Mutating a nanobody against a Cronobacter dublinensis DUF2750 protein

The target was the DUF2750 domain-containing protein from Cronobacter dublinensis: MNISNQEIDVMFKKNAKERYIYFVKKIADWECVWALGDDSGYITTEDDDGKLSLPLWPAKEYAQKCAINEWKNLAVKEISLDELLDDFLPTLIEDDVDVVAF

The starting binder was this nanobody, numbered sequentially rather than by an antibody scheme: EVQLVESGGGLVQAGGSLRLFCAASGFTVGSSSMAWLRQAPGKRREWVALINRDGNTKYADSVKDRFTISRDNAKNTVSLQMNSLKPEDTAIYFCARGTRRFYSLWGQGTQVTVSS

Predicted complex (target, then binder):
Amino acid sequence: MNISNQEIDVMFKKNAKERYIYFVKKIADWECVWALGDDSGYITTEDDDGKLSLPLWPAKEYAQKCAINEWKNLAVKEISLDELLDDFLPTLIEDDVDVVAF
Amino acid sequence: EVQLVESGGGLVQAGGSLRLFCAASGFTVGSSSMAWLRQAPGKRREWVALINRDGNTKYADSVKDRFTISRDNAKNTVSLQMNSLKPEDTAIYFCARGTRRFYSLWGQGTQVTVSS
Repeated sequence: MNISNQEIDVMFKKNAKERYIYFVKKIADWECVWALGDDSGYITTEDDDGKLSLPLWPAKEYAQKCAINEWKNLAVKEISLDELLDDFLPTLIEDDVDVVAF
Repeated sequence: EVQLVESGGGLVQAGGSLRLFCAASGFTVGSSSMAWLRQAPGKRREWVALINRDGNTKYADSVKDRFTISRDNAKNTVSLQMNSLKPEDTAIYFCARGTRRFYSLWGQGTQVTVSS
């Protein structure tokens, strides 16, 4: 199921709590999340203390809208819910990397 | 501008040693997780070594006990000491800010060639 440009624009204007609720609903319905990356892995952000955060999006279209500027050459990558729970989360915990919903 | 620049690559005979350096600008390596990866011809880029923010190190099984990652906070550099080199270690080596497969910044790479 594709997300319309109108829905995308509306959701980017919502506050963090509303985006989180939407994120959880969409990943439960679609059983996947989306990230940006390349052959080496997945792009993260780093805060002033050096803490890495992995951005995840609830739909491909949201991730595509963020593939701009320094991220313009990154690919949108699908991660199934099973991969997220069984592979990504254990690795993120071991590597001390946070997860951020769009 | 935030950058990573690798150096120290070159040609070395099997069994030899080589030390790679990664110079960082625009941020402090001492508070960041830093990694080395490599990409051999025709293969995917693979993680090689990691030094976490707390100083703990981890290595891929293929290089464990032969390679050592370290950082020098005074020079703002990370290095990779490579011993007992094998032809299969031939690759472009990349420095990165990040962990195993979660990265925020990449260098351009330095070529290491191990001849038999």

All structures and outcomes were computed rather than measured, with each mutation judged by how a structure prediction model scored the interface.

The first trial, Arg53Lys in the binder's CDR2, scored below the starting design, which remained the reference, meaning the best design so far. Arg53 had formed a salt bridge with target Asp96, hydrogen bonded to the backbone of Asp49, and rested against Gly50 and the like-charged Lys51. Lysine kept only the salt bridge. Although binder Ser104 gained a hydrogen bond to target Glu46, positive charge alone apparently could not replace arginine's reach and broad guanidinium group.

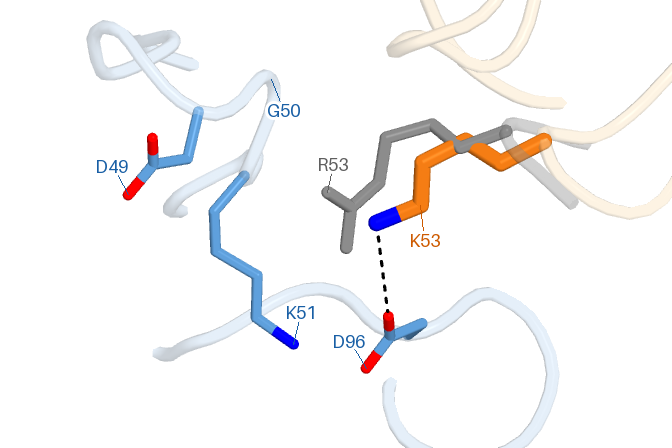
Arg53Lys beside target Asp49, Gly50, Lys51 and Asp96, with the old side chain gray, the new one orange and target residues blue. The close-ups each come from a single predicted structure, whose polar contacts are dashed; some don't hold up in repeat predictions, and the text doesn't count them.

Ser31Arg, in CDR1, was predicted to be helpful and became part of the reference. The serine had only grazed Asp49 and Gly50 in a target loop. Arginine, longer and positively charged, formed a salt bridge with Asp49, a plausible source of the gain.

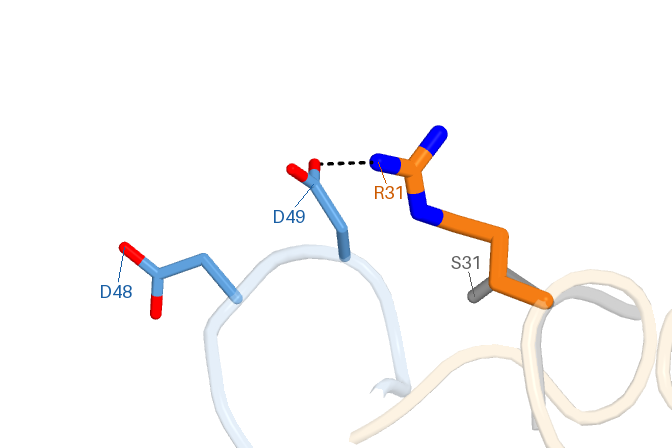
Ser31Arg beside target Asp48 and Asp49.

In the third trial, Arg31Lys scored about level with the reference, so arginine stayed. Lysine gave up the salt bridge and merely brushed target Asp48, Asp49 and Gly50. This suggested that a positive charge near the acidic loop might be enough, even without a closely formed ion pair.

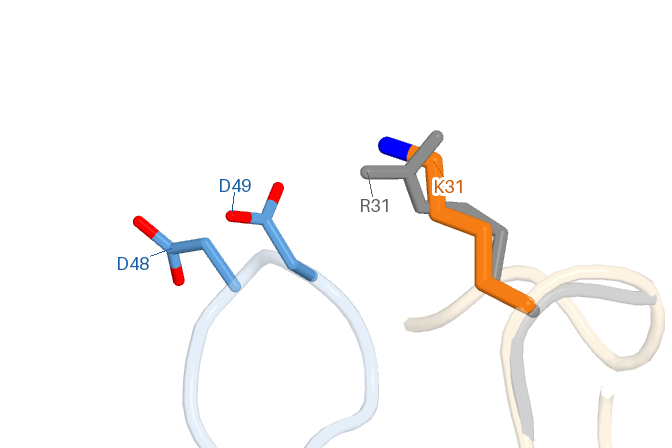
Arg31Lys beside target Asp48 and Asp49.

Ser104Leu, in CDR3, was predicted to be harmful and was dropped. Ser104 had made a backbone hydrogen bond to target Thr44. Leucine lost that bond and leaned on target Glu46, while binder Arg97 stopped packing there. A bulky hydrocarbon may have intruded on this polar stretch of the target.

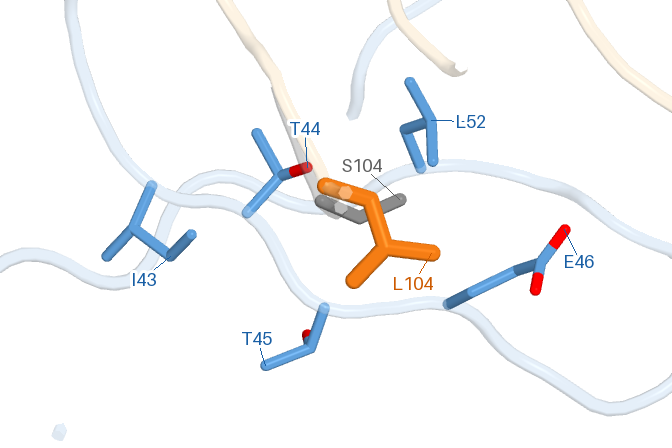
Ser104Leu with target Ile43, Thr44, Thr45, Glu46 and Leu52.

The fifth trial, Arg31Lys+Arg100Glu, scored above the reference, and both mutations were carried forward. Lys31 lay against target Asp49 without arginine's salt bridge. In CDR3, Arg100 had formed salt bridges with Glu94 and Asp95 on a target helix, whereas Glu100 had only marginal contact with Ser40 and Asp95. Since Arg31Lys alone had been neutral, the gain pointed to Arg100Glu, at least in the company of Lys31. The contacts did not explain why giving up those salt bridges helped.

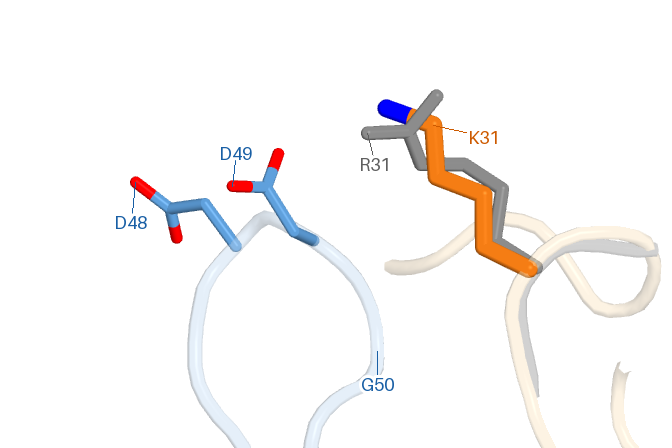
Arg31Lys beside target Asp48, Asp49 and Gly50.

Ser104Asp scored far below this new reference. Here the binder's serine sat only loosely beside the target segment from Ile43 to Glu46 and beside Leu52. Aspartate placed a negative charge close to that of Glu46, making repulsion the likely cause. A position with little direct contact could still be very sensitive to charge.

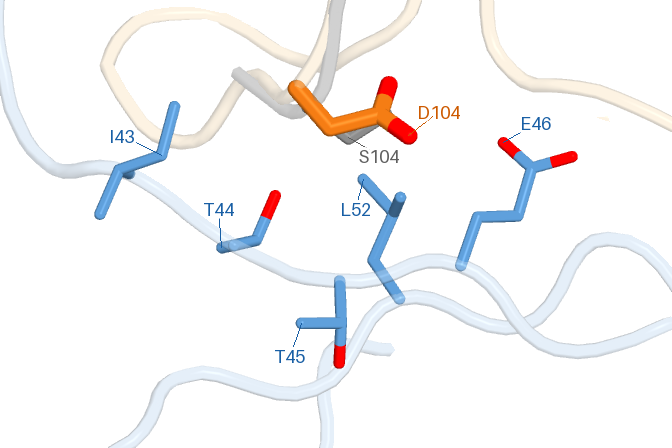
Ser104Asp with target Ile43, Thr44, Thr45, Glu46 and Leu52.

Next came Thr99Ser in CDR3, which was predicted to be harmful. Both residues hydrogen bonded to target Asp95 and packed against it, although elsewhere binder Lys31 lost its packing with Asp49. Threonine's extra methyl group may have helped shape the loop, but the local contacts offered no clear explanation.

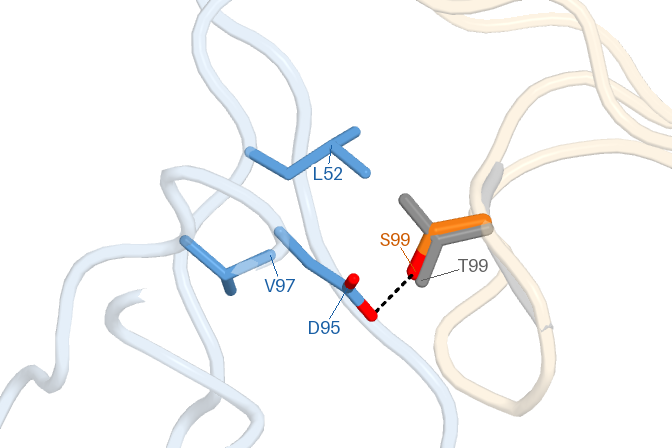
Thr99Ser near target Leu52, Asp95 and Val97.

Ser32Ala+Arg97Asn, spanning CDR1 and CDR3, was predicted to be harmless, with no gain to carry forward. Target Glu46 lost its hydrogen bond from Ser32 and its salt bridge and packing with Arg97. Both new residues engaged target Gly50 instead, Ala32 by packing and Asn97 by a hydrogen bond to its backbone. Binder Lys31 also gained a salt bridge with Asp49, while binder Arg53 and Phe102 settled against target Asp96 and Val97, respectively. These gains may have offset the losses, though neither mutation's effect was isolated.

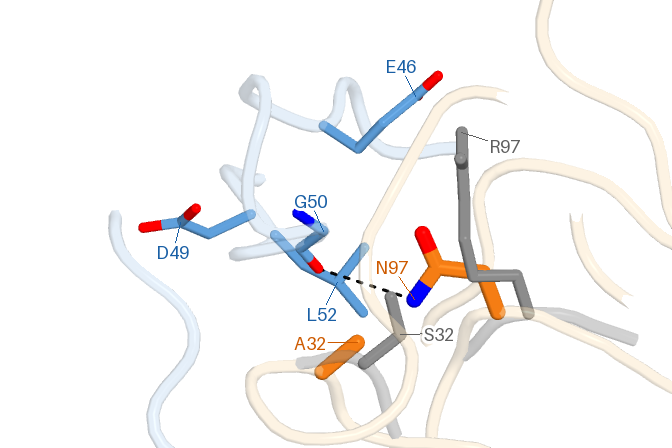
Ser32Ala+Arg97Asn with target Glu46, Asp49, Gly50 and Leu52.

With Phe102Asn in CDR3, the design scored far below the reference. The phenyl ring had occupied a largely hydrophobic patch formed by target Tyr42, Thr44 and Leu54 together with the helical residues Phe88, Thr91 and Leu92. The smaller, polar asparagine reached only Thr44. Binder Thr99 and Arg101 also lost their hydrogen bonds to Asp95 and Thr91. New contacts from binder Lys58 to Asp95 and from Arg101 to Phe88 apparently could not make up for leaving the patch uncovered.

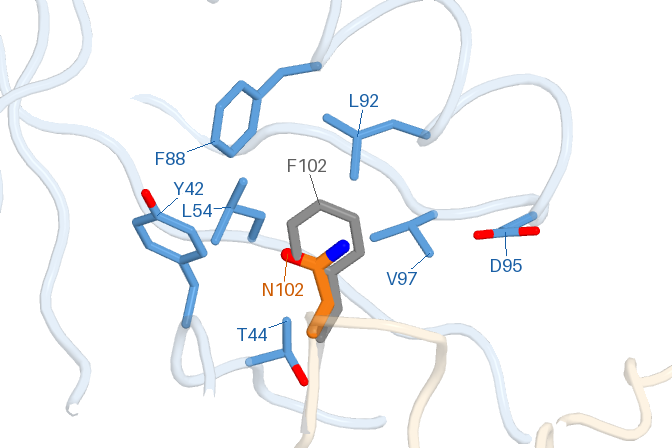
Phe102Asn among target Tyr42, Thr44, Leu54, Phe88, Leu92 and Val97.

The tenth trial, Ser104Thr, scored below the reference. Where serine had made only glancing contact, threonine pressed against target Thr44, Thr45 and Glu46, so more contact did not mean a better design. Taken with leucine and aspartate, this suggested that the site suited a very small, uncharged side chain.

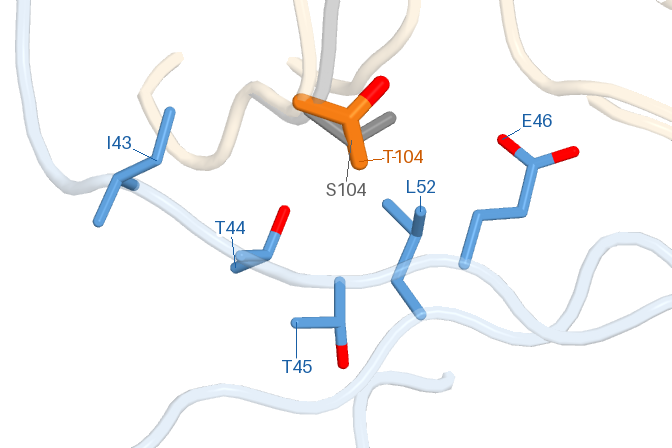
Ser104Thr with target Ile43, Thr44, Thr45, Glu46 and Leu52.

Arg97Lys+Gly98Asp, in CDR3, was predicted to be very harmful. In the reference, Arg97 had paired with target Glu46 and Gly98 had lain just within reach of Leu52. The mutant could not be placed reliably on the target, so its contacts were unknown. An aspartate beside a hydrophobic leucine could have been unfavorable, as could losing arginine's geometry, and the trial did not separate the two.

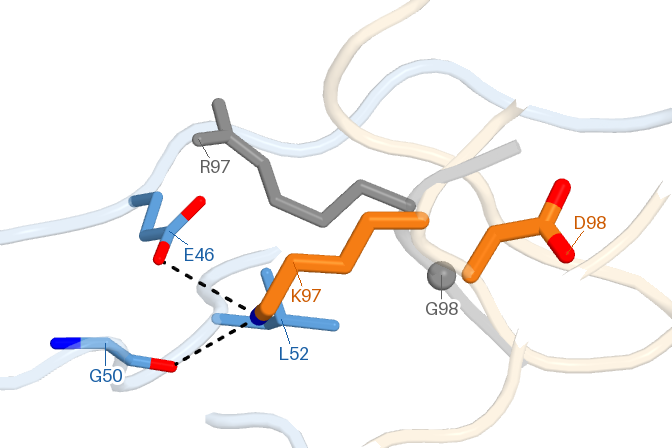
Arg97Lys+Gly98Asp near target Glu46, Gly50 and Leu52.

Arg101Ile, also in CDR3, scored about the same as the reference and was not kept. Arginine's salt bridge with target Asp87 and hydrogen bond to Thr91 gave way to packing against Tyr42 and Thr91. Elsewhere, binder Phe102 gained packing with Val97 and Lys31 lost it with Asp49. The main-chain hydrogen bond between residue 101 and target Tyr42 survived, which may explain why such different side chains served equally well.

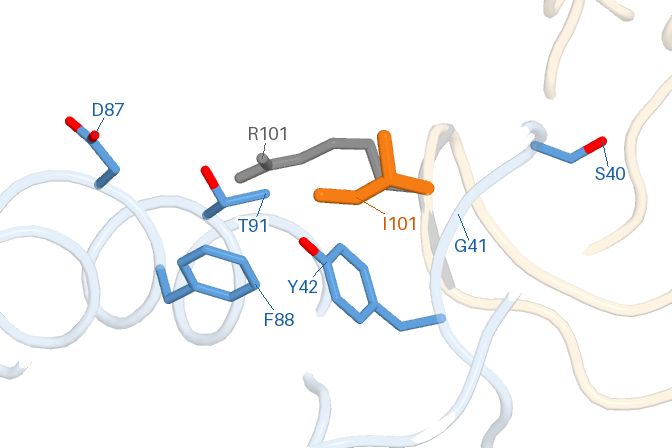
Arg101Ile near target Tyr42, Asp87, Phe88 and Thr91.

The thirteenth trial, Phe27Ile+Gly98Leu, scored far below the reference. Phe27 in CDR1 had only skimmed target Glu46, as Gly98 had Leu52, yet the mutant had no dependable modelled position on the target. Both trials that replaced Gly98 ended this way, one with a charged residue and one with a hydrophobic one. The loop may therefore have needed glycine's small size or backbone freedom, although a second mutation clouded each case.

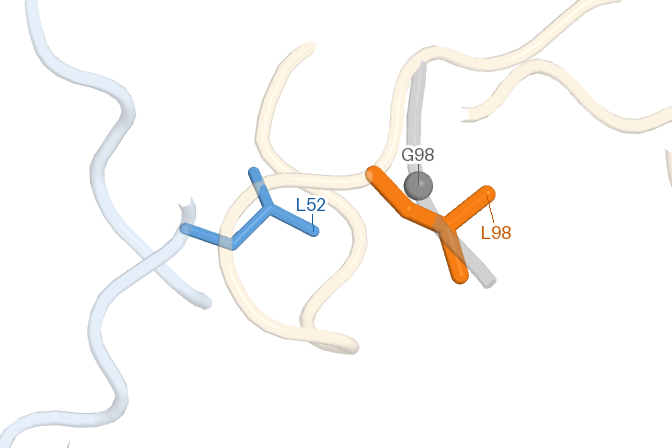
Gly98Leu beside target Leu52, with the variant laid onto the earlier design's pose.

Arg97Gly was predicted to be strongly harmful. Without a side chain, the residue lost its salt bridge and packing with target Glu46 and hardly reached either Glu46 or Leu52. Binder Phe27, Lys31 and Ser32 gained contacts nearby, but Lys58 lost its salt bridge with target Glu94 and Arg101 its hydrogen bond to Thr91. Because asparagine had been tolerated here alongside Ala32, the missing charge was probably not the whole cause. The position seemed to need a side chain able to make a polar contact.

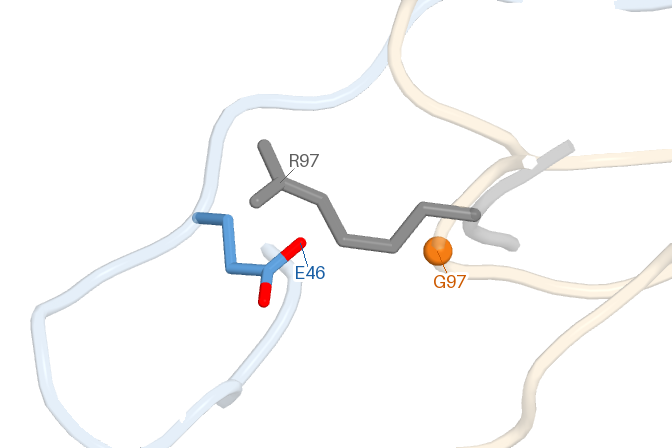
Arg97Gly beside target Glu46.

Back in CDR2, Arg53Glu scored below the reference. The salt bridge with target Asp96 became an encounter between negative charges, the contacts with Asp49, Gly50 and Lys51 disappeared, and binder Lys31 no longer rested on Asp49. Repulsion probably contributed, but since lysine had also fallen short, arginine's hold on this target segment seemed to matter too.

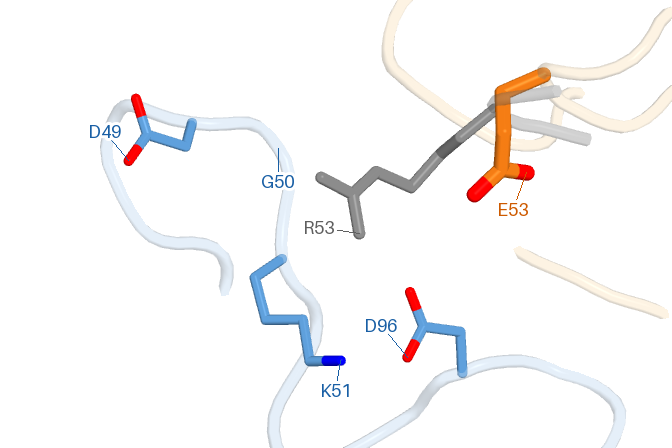
Arg53Glu beside target Asp49, Gly50, Lys51 and Asp96.

Tyr103His, in CDR3, scored above the reference and was adopted. Like tyrosine, histidine lay against target Ser40 and used its backbone to hydrogen bond with Tyr42 and Thr44. The difference appeared next door, where binder Phe102 gained packing with target Val97. The smaller ring may have let the loop settle better, but the Val97 contact had also appeared in neutral trials, so it did not fully explain the gain.

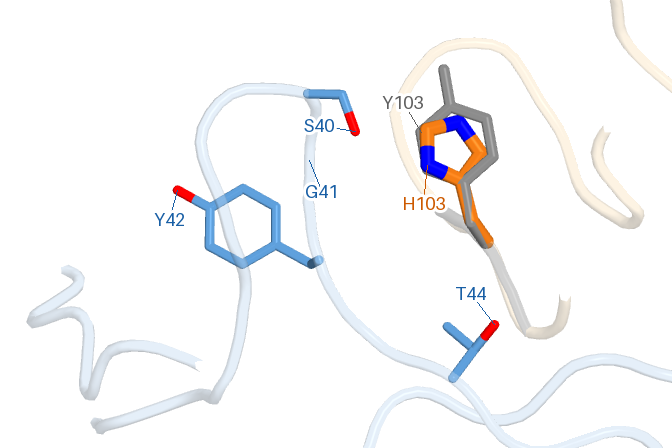
Tyr103His with target Ser40, Gly41, Tyr42 and Thr44.

Ser32Leu, in CDR1, scored far below the updated reference. Serine's hydrogen bond to target Glu46 was replaced by packing against Gly50. Binder Arg53 lost its own packing there and its hydrogen bond to the Asp49 backbone, while framework Arg44 came to touch target Asp39. Alanine had also lacked the Glu46 bond and been tolerated alongside Asn97, so leucine's bulk, displacing Arg53, was the likelier problem.

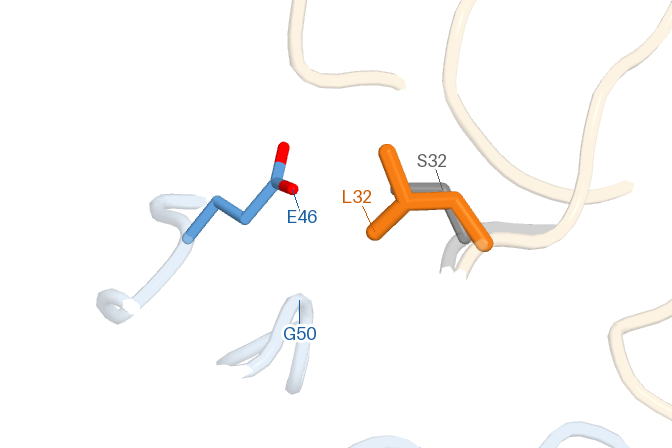
Ser32Leu beside target Glu46 and Gly50.

The best design overall carried Ser31Lys+Arg100Glu+Tyr103His and scored far above the start, with a confidently predicted interface: EVQLVESGGGLVQAGGSLRLFCAASGFTVGKSSMAWLRQAPGKRREWVALINRDGNTKYADSVKDRFTISRDNAKNTVSLQMNSLKPEDTAIYFCARGTERFHSLWGQGTQVTVSS

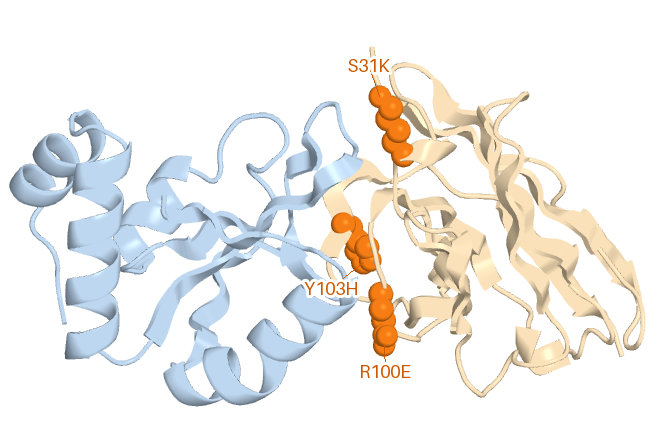
The final complex, with the target pale blue, the binder pale orange and the side chains changed by Ser31Lys+Arg100Glu+Tyr103His as orange spheres.

The predictions favored a binder anchored by CDR3, with a large hydrophobic side chain, Phe102, covering the target patch around Tyr42, Leu54, Phe88 and Leu92. On either side, binder residues 101 and 103 paired their backbones with the target's around Tyr42 and Thr44. Position 101 accepted arginine or isoleucine, and histidine was preferred to tyrosine at 103. Around this core, binder Arg53 met target Asp96 and the Asp49 loop, Thr99 met Asp95, Ser32 and Arg97 met Glu46, and the untested Lys58 met Glu94. A positive residue suited position 31, yet glutamate was favored over arginine at 100, so not every acidic target residue called for another salt bridge.

The predictions disfavored a small polar residue at binder position 102, added bulk or negative charge at 104, a bulky residue at 32, glycine at 97, serine at 99, and lysine or glutamate at 53. Less certainly, they also favored leaving Gly98 alone.